# Side-chain substitutions in a minibinder against Hsp31

The starting design was a helical minibinder of 89 residues, for which modelling found no reliable placement on its target, the molecular chaperone and glyoxalase Hsp31. All structures and effects described here came from computational prediction, and none was confirmed by experiment.

Target sequence: MKKVLIIVTNHATLGETDQANGTYAPELTHALSELLGAGFDYDIASIKGGQAPLYGTDIEGDAVNEKILADDDFQNRINNTIPVSQINGDNYDAIFYPGGFGLLSDLASNEDFAKISAKHYEDGGIVAAVCHGPGALLPITLSNGEKLLASKSVTGFTREEEIDFGTINDIPFLLEESLARSAARYSKVQPWQEFVIVDDRVITGQNPTSAHGVGRAIVEHLA

Starting binder sequence: MTKLEKFIKLLEETFPYLDDEENGKEKAVKRFKEIMGDDDILLSVFEQIYENWRKRYKKVIDDENVSDSDIEFVEKIKEVIEEILEELK

Predicted complex (target, then binder):
């Protein structure tokens, strides 16, 4: 049975504003739906462990989101996330970073998950992210001292999508610019269209519409 | 029209619904479903955009704790919609 480590933020606000945030639930649930459909298992981890903040949990009409959020097992895992100190990356076939704005304030500069992800990637594992999740890949430094992204073609949440979401003036940094500076190539499509890039074992998706596609790409690589 | 073009025009069409505090979101979601059909994740994106707009719009209308960022957001989203529609011509 394949097993995926899902890494989520502990930061509960949009940057330093008082707006409730965290991990954007539809991105987590739509990707997870693909993993569960393939019979994969998963764990949810965070820097501190314990309850992880979610937003986008009260959206009426998203059947995938509603079904997974209503599941008691999922609720137990998201409310009792495994702290980074207890994670052994060797136990997982893939690492997945869902998006949302909270991670820009913690995971985007976190060294502990970056080291776990680096070793995991170097041992042949998949490192995947969607929306703002590629921000969590920025600190990943390989054993030779090079950044993981320096040799990769990636995508991530765009400036235009930040404007549409109304977040452009509140985010700690503009993800598109950071990815364009850090990655070998940053690419994007028009807002809200599905876009997934697979470069070796790094899988990135642009936006929430891309979440299921990232999940499918993980499944296809491990199948 | 492409799916993206439909989505952007839907944002423009539902912007006036922000004045309807009681039923605006319900009308917007209903309109989304009529035009876009069954697209769970895009519906989630649409509802999140609408809710973000509603919150800032309400702050500006009620003149409560209005920041320069709130004013800029309300002004900017109208311009973005107009620019996108112009590009689609």
């Amino acid at each position: 049975m394949k097993k995926v480590l899902i890494i989520v933020t502990n930061h509960a606000t949009l940057g330093e504003t008082d707006q409730a945030n965290g991990t954007y639930a539809p991105e987590l649930t739509h990707a997870l739906s693909e993993l569960l459909g393939a019979g994969f298992d998963y764990d949810i981890a965070s820097i501190k462990g314990g309850q992880a903040p979610l937003y986008g949990t009260d959206i009426e009409g998203d059947a995938v989101n509603e079904k997974i959020l209503a599941d008691d097992d999922f609720q137990n895992r998201i409310n009792n996330t495994i702290p980074v100190s207890q994670i052994n990356g060797d136990n997982y076939d893939a690492i997945f970073y869902p998006g949302g704005f909270g991670l820009l304030s913690d995971l985007a500069s976190n060294e502990d998950f970056a080291k776990i992800s680096a070793k995991h990637y170097e041992d042949g594992g998949i490192v995947a992210a969607v929306c703002h999740g590629p921000g969590a890949l920025l600190p990943i430094t390989l054993s030779n001292g090079e950044k993981l992204l320096a040799s990769k073609s990636v995508t991530g949440f765009t400036r235009e999508e930040e404007i549409d979401f109304g977040t452009i003036n509140d985010i700690p940094f503009l993800l598109e610019e950071s990815l364009a500076r850090s990655a070998a190539r940053y690419s994007k499509v028009q807002p809200w269209q599905e876009f997934v890039i697979v470069d070796d074992r790094v899988i990135t998706g642009q936006n929430p519409t891309s979440a299921h596609g990232v999940g499918r790409a993980i499944v296809e690589h491990l199948a | 029209m492409t799916k993206l073009e439909k989505f952007i025009k839907l944002l423009e069409e539902t912007f006036p619904y922000l004045d309807d505090e009681e039923n605006g979101k319900e009308k917007a979601v209903k309109r989304f479903k009529e035009i876009m059909g069954d697209d769970d994740i895009l519906l989630s994106v649409f509802e999140q955009i609408y809710e973000n707009w509603r919150k800032r719009y309400k702050k500006v209308i009620d003149d409560e704790n209005v920041s320069d960022s709130d004013i800029e957001f309300v002004e900017k989203i109208k311009e973005v919609i107009e620019e996108i529609l112009e590009e689609l011509k």

Each candidate carried one or more substitutions in the binder and was compared with the parent sequence, meaning the best design up to that point.

## Candidate 1: p.Ser44Glu

Ser44, in helix 3 of the unplaced binder, had no assignable partner. Replacing it with the longer, acidic glutamate was predicted to be deleterious. The binding mode stayed uncertain, so contacts could not explain the result.

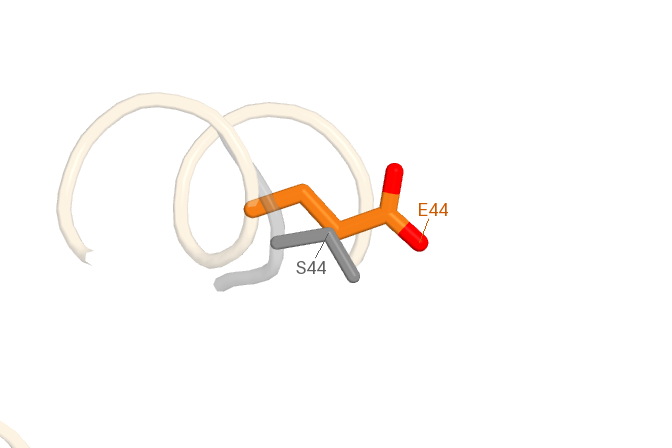
The p.Ser44Glu site, with the old binder overlaid on the new pose, the old side chain gray and the new one orange; target residues, blue in these close-ups, are too distant to appear. In every panel, a dashed line is a polar contact in that particular model; the text goes by what most predictions agree on, which may be fewer bonds.

## Candidate 2: p.Ser44Ala

Alanine removed the hydroxyl from the same serine, whose partners were still unknown. The predicted effect was deleterious, and again no dependable pose emerged to show why.

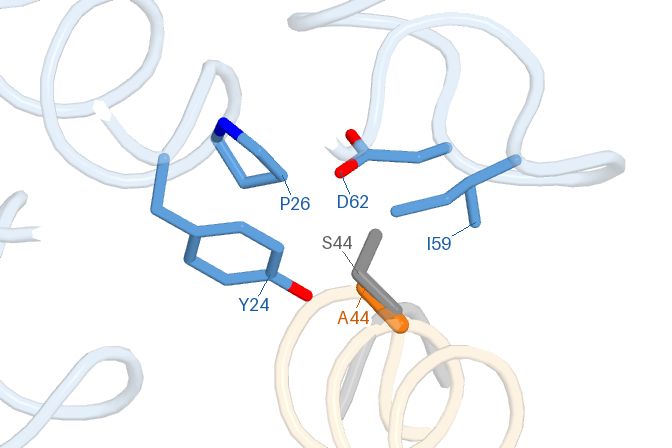
The p.Ser44Ala site with target Tyr24, Pro26, Ile59 and Asp62.

## Candidate 3: p.Val45Leu

Neighboring Val45, also without defined contacts, became the slightly larger leucine. This was predicted to be deleterious. The binder remained unplaced, leaving the cause open.

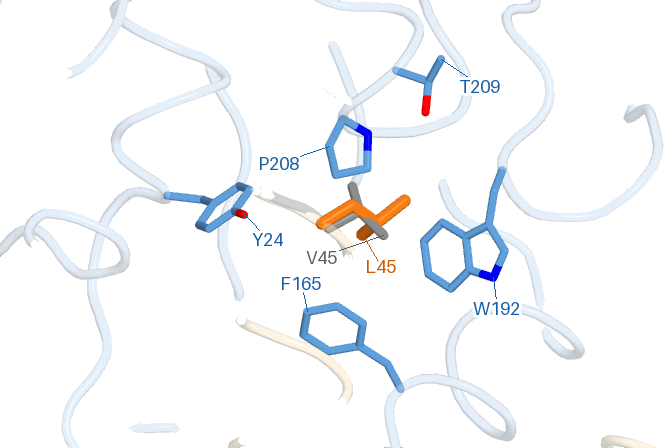
The p.Val45Leu site with target Tyr24, Phe165, Trp192, Pro208 and Thr209.

## Candidate 4: p.Asp40Ile, p.Ile49Met and p.Arg56His

Three helix 3 residues changed together, none with an established partner. The combination was predicted to be deleterious. With the pose unresolved, no single substitution could be blamed, and the starting design remained the parent sequence.

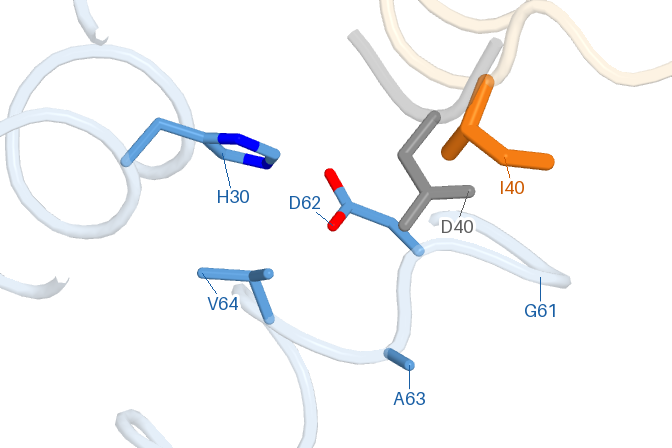
The p.Asp40Ile site with target His30, Gly61, Asp62, Ala63 and Val64.

## Candidate 5: p.Ile84Arg

Hydrophobic Ile84 in helix 4, with no assignable contacts, gave way to positively charged arginine. The change was predicted to be strongly beneficial. The binder now had a credible pose, in which Arg84 formed a salt bridge with target Asp164. This charge pair probably anchored helix 4, and the candidate became the parent sequence.

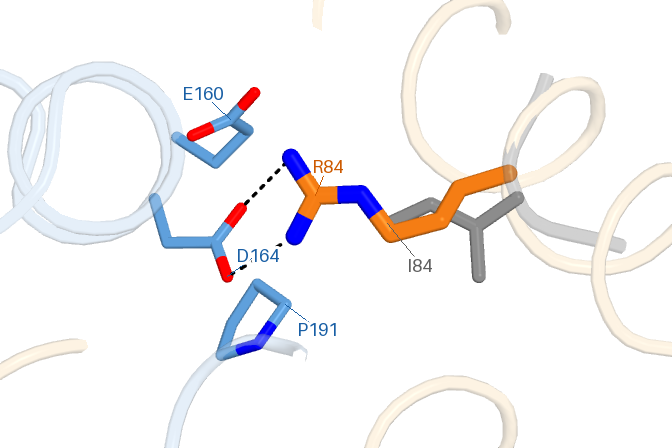
The p.Ile84Arg site with target Glu160, Asp164 and Pro191.

## Candidate 6: p.Glu12Leu, p.Leu43Phe and p.Lys55Arg

In helix 3, Leu43 rested against target Gly61. Neither Lys55 in that helix nor Glu12 in helix 1 had a consistent partner. Together, the substitutions were predicted to be beneficial, and all were carried forward.

Phe43 lay against target Ile59 as well as Gly61, and Arg55 reached target Gln19, while Leu12 made no lasting contact. Binder Asp40 and Phe73 also gained contacts with target Ala63 and Gly166, respectively, although binder Ile49 left target Asp164. Broader coverage of the target's loops may explain the gain, but the credit could not be divided.

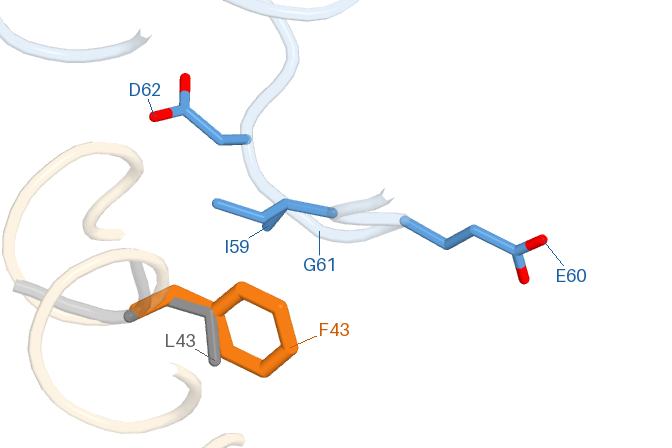
The p.Leu43Phe site with target Ile59, Glu60, Gly61 and Asp62.

## Candidate 7: p.Lys33Glu

Lys33 in helix 2 had no persistent contact with the target. Reversing its charge was predicted to be deleterious. Glu33 found no partner either, so direct contacts offered no explanation, though added negative charge may be unwelcome near an acidic target surface.

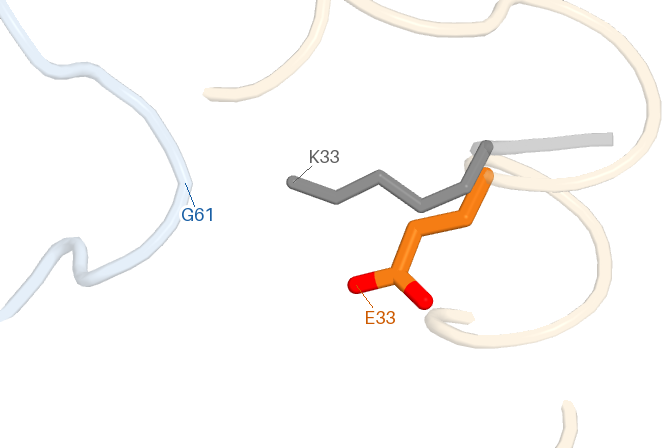
The p.Lys33Glu site with target Gly61.

## Candidate 8: p.Ile8Ala

Ile8 in helix 1 only grazed target Trp192. Shortening it to alanine was predicted to be beneficial, and this became the parent sequence. Ala8 had no regular partner, but binder Leu4 shifted from target Gln190 to Gln193, and binder Arg84 lost contact with target Glu160. The smaller side chain may have let helix 1 settle differently, although the contacts gave no clear reason for the gain.

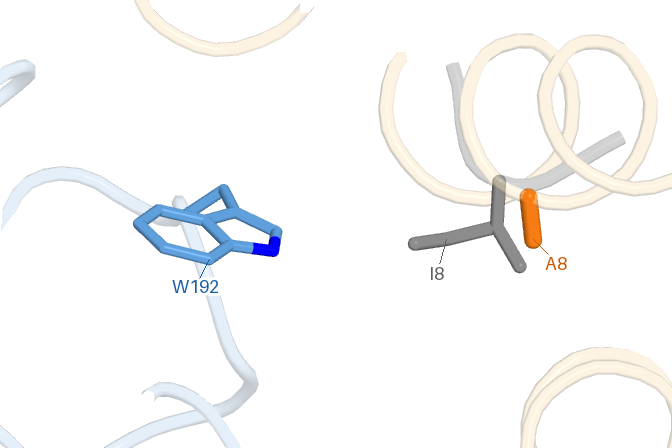
The p.Ile8Ala site with target Trp192.

## Candidate 9: p.Trp53Lys

Trp53 in helix 3 hydrogen-bonded to the backbone of target Asp164. Lysine here was predicted to be strongly deleterious. Lys53 held no stable contact, and farther along the helix, binder Asp40 and Ile41 lost target Ala63 and Pro26, respectively. The rigid indole probably positioned its hydrogen-bond donor in a way that a flexible lysine could not.

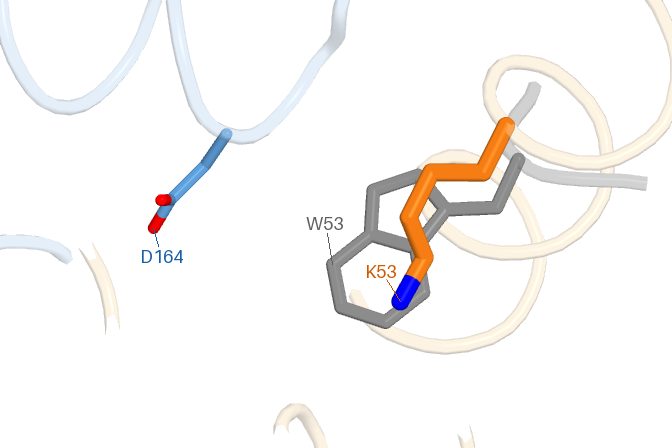
The p.Trp53Lys site with target Asp164.

## Candidate 10: p.Arg84Lys

Arg84 paired with target Asp164 and leaned on Pro191. Lysine, which retained the positive charge, was predicted to be markedly deleterious. Lys84 kept neither contact, and binder Asp40 lost its hydrogen bond to target Ala63. Charge alone was apparently insufficient: arginine's longer reach and flat guanidinium group may have been needed to engage the carboxylate.

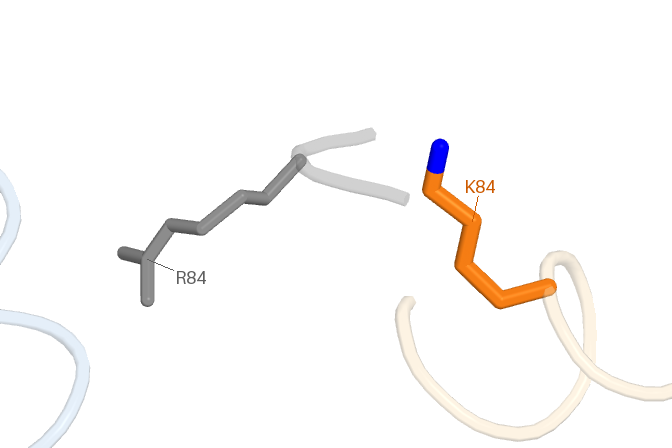
The p.Arg84Lys site, with the old binder overlaid on the new pose and no target residue near enough to draw.

## Candidate 11: p.Ser44Asp

In the now well-placed parent sequence, Ser44 nestled against target Pro26 and Ile59, hydrogen-bonded to Asp62 and made a backbone hydrogen bond with Tyr24. The prediction for aspartate was strongly deleterious.

Asp44 kept the Tyr24 bond but put a negative charge beside target Asp62, and binder Asp40 and Phe43 lost target Ala63 and Gly61, respectively. Repulsion had probably replaced a hydrogen bond. A need for a small, neutral donor would also fit the earlier glutamate and alanine results, though those lacked reliable poses.

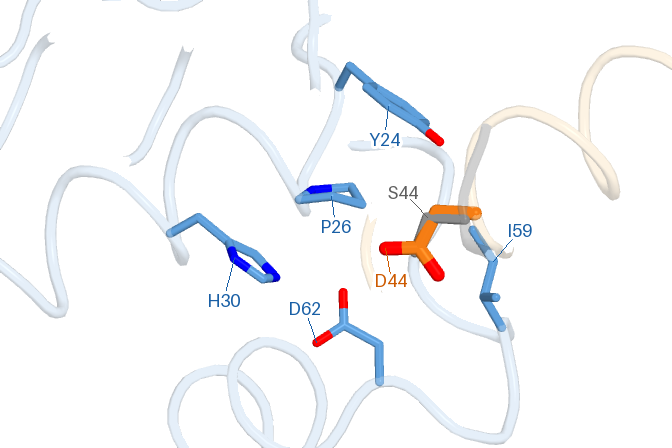
The p.Ser44Asp site with target Tyr24, Pro26, His30, Ile59 and Asp62.

## Candidate 12: p.Ile49Thr

Ile49 in helix 3 lay against the rings of target Phe165 and Trp192. The smaller, more polar threonine was predicted to be neutral, and the parent sequence stood. Thr49 kept only Phe165, but new contacts from binder Gln48 to target Tyr24 and from binder Asn52 to target Phe165 may have compensated.

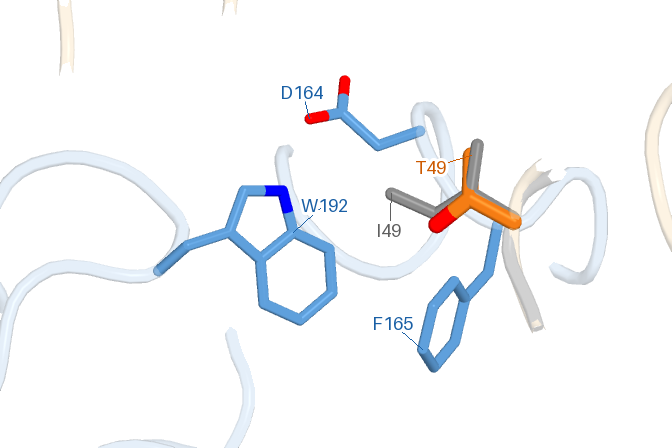
The p.Ile49Thr site with target Asp164, Phe165 and Trp192.

## Candidate 13: p.Leu42Tyr, p.Phe43Trp and p.Phe73Tyr

Leu42 in helix 3 brushed target Trp192 and Thr209, Phe43 covered target Ile59 through Gly61, and Phe73 in helix 4 met target Gly166. Enlarging all three was predicted to be deleterious.

Tyr42 hydrogen-bonded to the backbone of target Trp192, and Tyr73 to that of target Ile163, Asp164 and Gly166. Trp43 traded target Glu60 for Asp62, while binder Ile41 lost target Pro26. The extra bulk may have disturbed the seating of helix 3, outweighing the new hydrogen bonds.

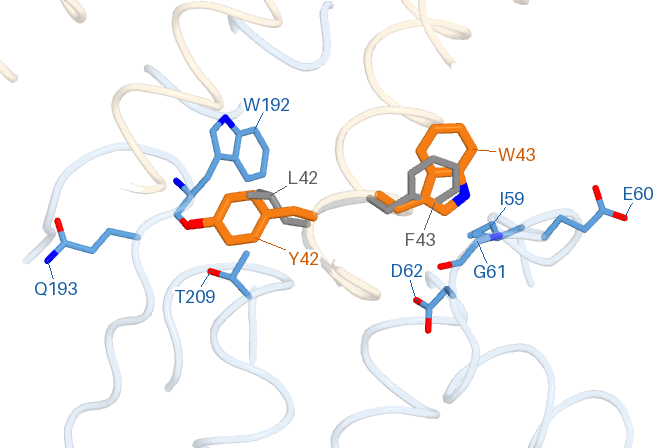
The p.Phe43Trp and p.Leu42Tyr sites with target Ile59, Glu60, Gly61, Asp62, Trp192, Gln193 and Thr209.

## Candidate 14: p.Leu4Phe, p.Asp40Phe and p.Arg56Met

Leu4 in helix 1 touched target Gln193. Asp40 sat close to the like-charged target Asp62 and hydrogen-bonded to the Ala63 backbone. Arg56 bonded to the backbone of target Gly166 and formed a salt bridge with Asp170. This set was predicted to be highly deleterious.

Phe4 added target Trp192, and Phe40 met target His30, Gly61 and Asp62 but lost the Ala63 bond. Met56 had no lasting partner, and binder Phe43 slipped from target Ile59 and Gly61. Losing polar anchors at both ends of helix 3 was a plausible cause, though no substitution was isolated.

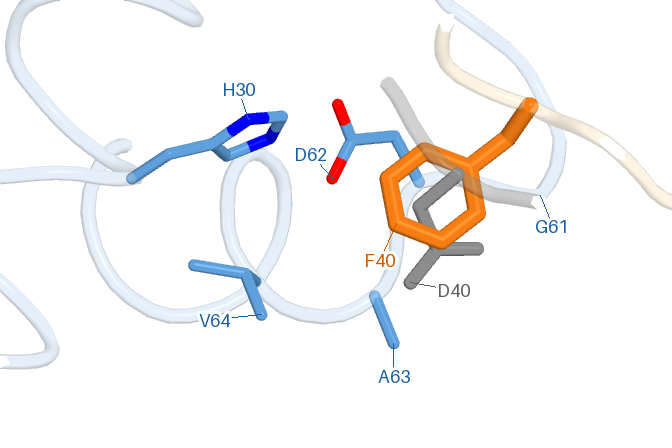
The p.Asp40Phe site with target His30, Gly61, Asp62, Ala63 and Val64.

## Candidate 15: p.Phe7Arg, p.Phe43Leu and p.Leu88Met

Phe7 in helix 1 rested on target Trp192, Phe43 on target Ile59 through Gly61, and Leu88 in helix 4 on target Gln190. A strongly deleterious effect was predicted for the trio.

Arg7 still met target Trp192 and added hydrogen bonds to its backbone and that of Pro191. However, Leu43 merely skimmed target Glu60, and Met88 lost Gln190. Poorer packing may have been responsible, but the individual contributions remained unknown.

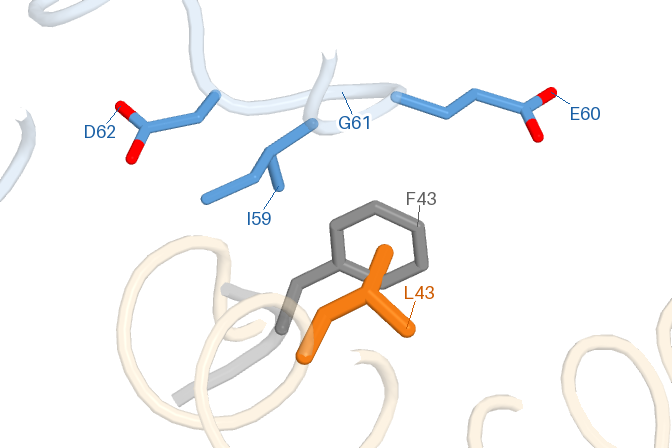
The p.Phe43Leu site with target Ile59, Glu60, Gly61 and Asp62.

## Candidate 16: p.Glu47Val

Glu47 in helix 3 lay alongside target Ile59. Valine was predicted to be neutral and was not retained. It preserved the Ile59 contact, suggesting that this position contributed through its carbon atoms more than its charge.

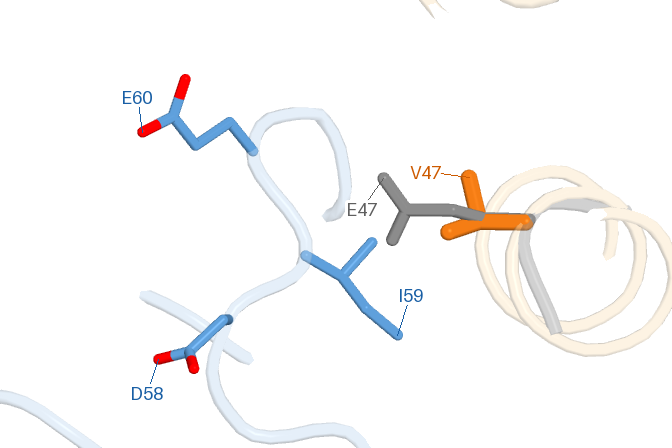
The p.Glu47Val site with target Asp58, Ile59 and Glu60.

## Candidate 17: p.Asp40Asn

Asp40, near target Asp62 and bonded to the Ala63 backbone, became its uncharged counterpart. The predicted effect was neutral, leaving the parent sequence unchanged. Asn40 kept the packing and the hydrogen bond, so the like-charge pairing it removed had probably cost little.

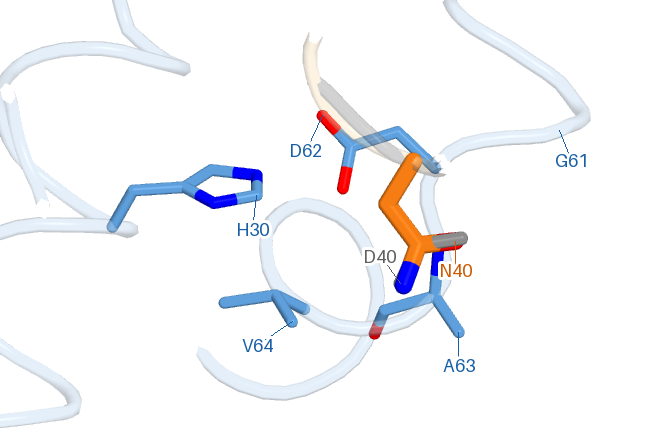
The p.Asp40Asn site with target His30, Gly61, Asp62, Ala63 and Val64.

## Candidate 18: p.Lys33Tyr, p.Arg84Ile and p.Leu88Met

Lys33 now made fleeting contact with target Glu60, Arg84 engaged target Asp164 and Pro191, and Leu88 touched target Gln190. Changing them together was predicted to be strongly deleterious.

Tyr33 grazed target Gly61, Ile84 kept only Pro191, and Met88 had no consistent partner. The missing salt bridge was the likeliest cause, given the single substitutions at position 84, though the other changes may have contributed.

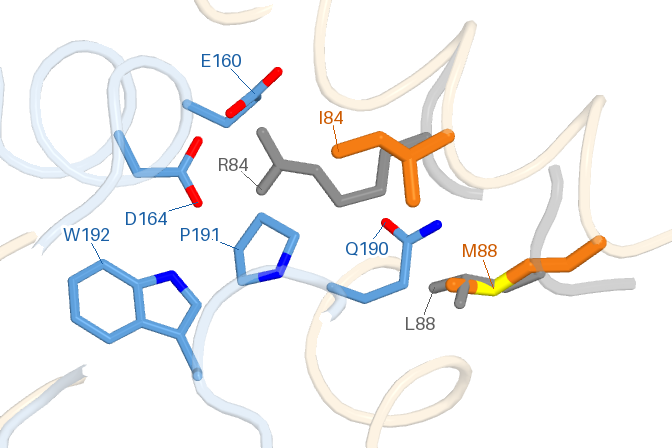
The p.Arg84Ile and p.Leu88Met sites with target Glu160, Asp164, Gln190, Pro191 and Trp192.

## The final design and what Hsp31 wants from a binder

Candidate 8 was the best design overall, carrying p.Ile8Ala, p.Glu12Leu, p.Leu43Phe, p.Lys55Arg and p.Ile84Arg. It was predicted to be far better than the starting design, with a confidently modelled interface.

Final binder sequence: MTKLEKFAKLLLETFPYLDDEENGKEKAVKRFKEIMGDDDILFSVFEQIYENWRRRYKKVIDDENVSDSDIEFVEKIKEVIEERLEELK

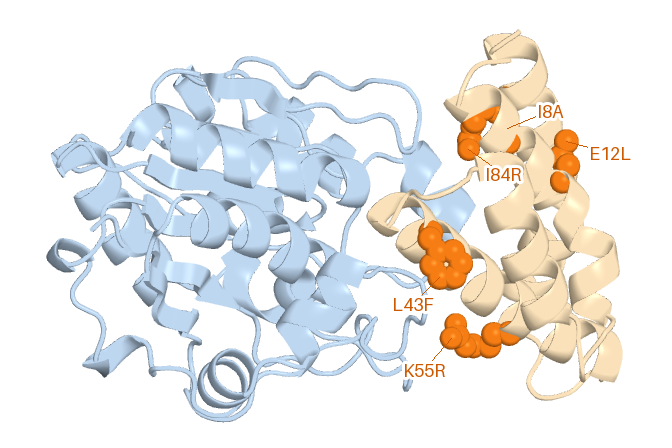
The whole final complex, with the target pale blue, the binder pale orange and side chains that differ from the start as orange spheres.

The predictions favored a binder that laid helix 3 across the site, supported by helices 1 and 4. Single substitutions gave the clearest evidence for three binder positions: arginine at 84 to pair with target Asp164, tryptophan at 53 to bond to that residue's backbone, and serine at 44 to bond to target Asp62. Alanine was also preferred to isoleucine at binder position 8.

Combined substitutions gave weaker support for binder Phe43 over target Ile59 through Gly61, Arg56 at target Asp170, and Leu88 at target Gln190. Hydrophobic binder residues Phe7, Ile41, Val45 and Ile49 covered the patch formed by target Pro26, Phe165, Trp192 and Pro208. There was latitude for asparagine at binder position 40, valine at 47 and threonine at 49.

The predictions argued against acidic side chains at binder positions 33 and 44, against lysine as a stand-in for Arg84 or Trp53, and against pursuing extra bulk or hydrogen bonds at the expense of existing anchors and close packing.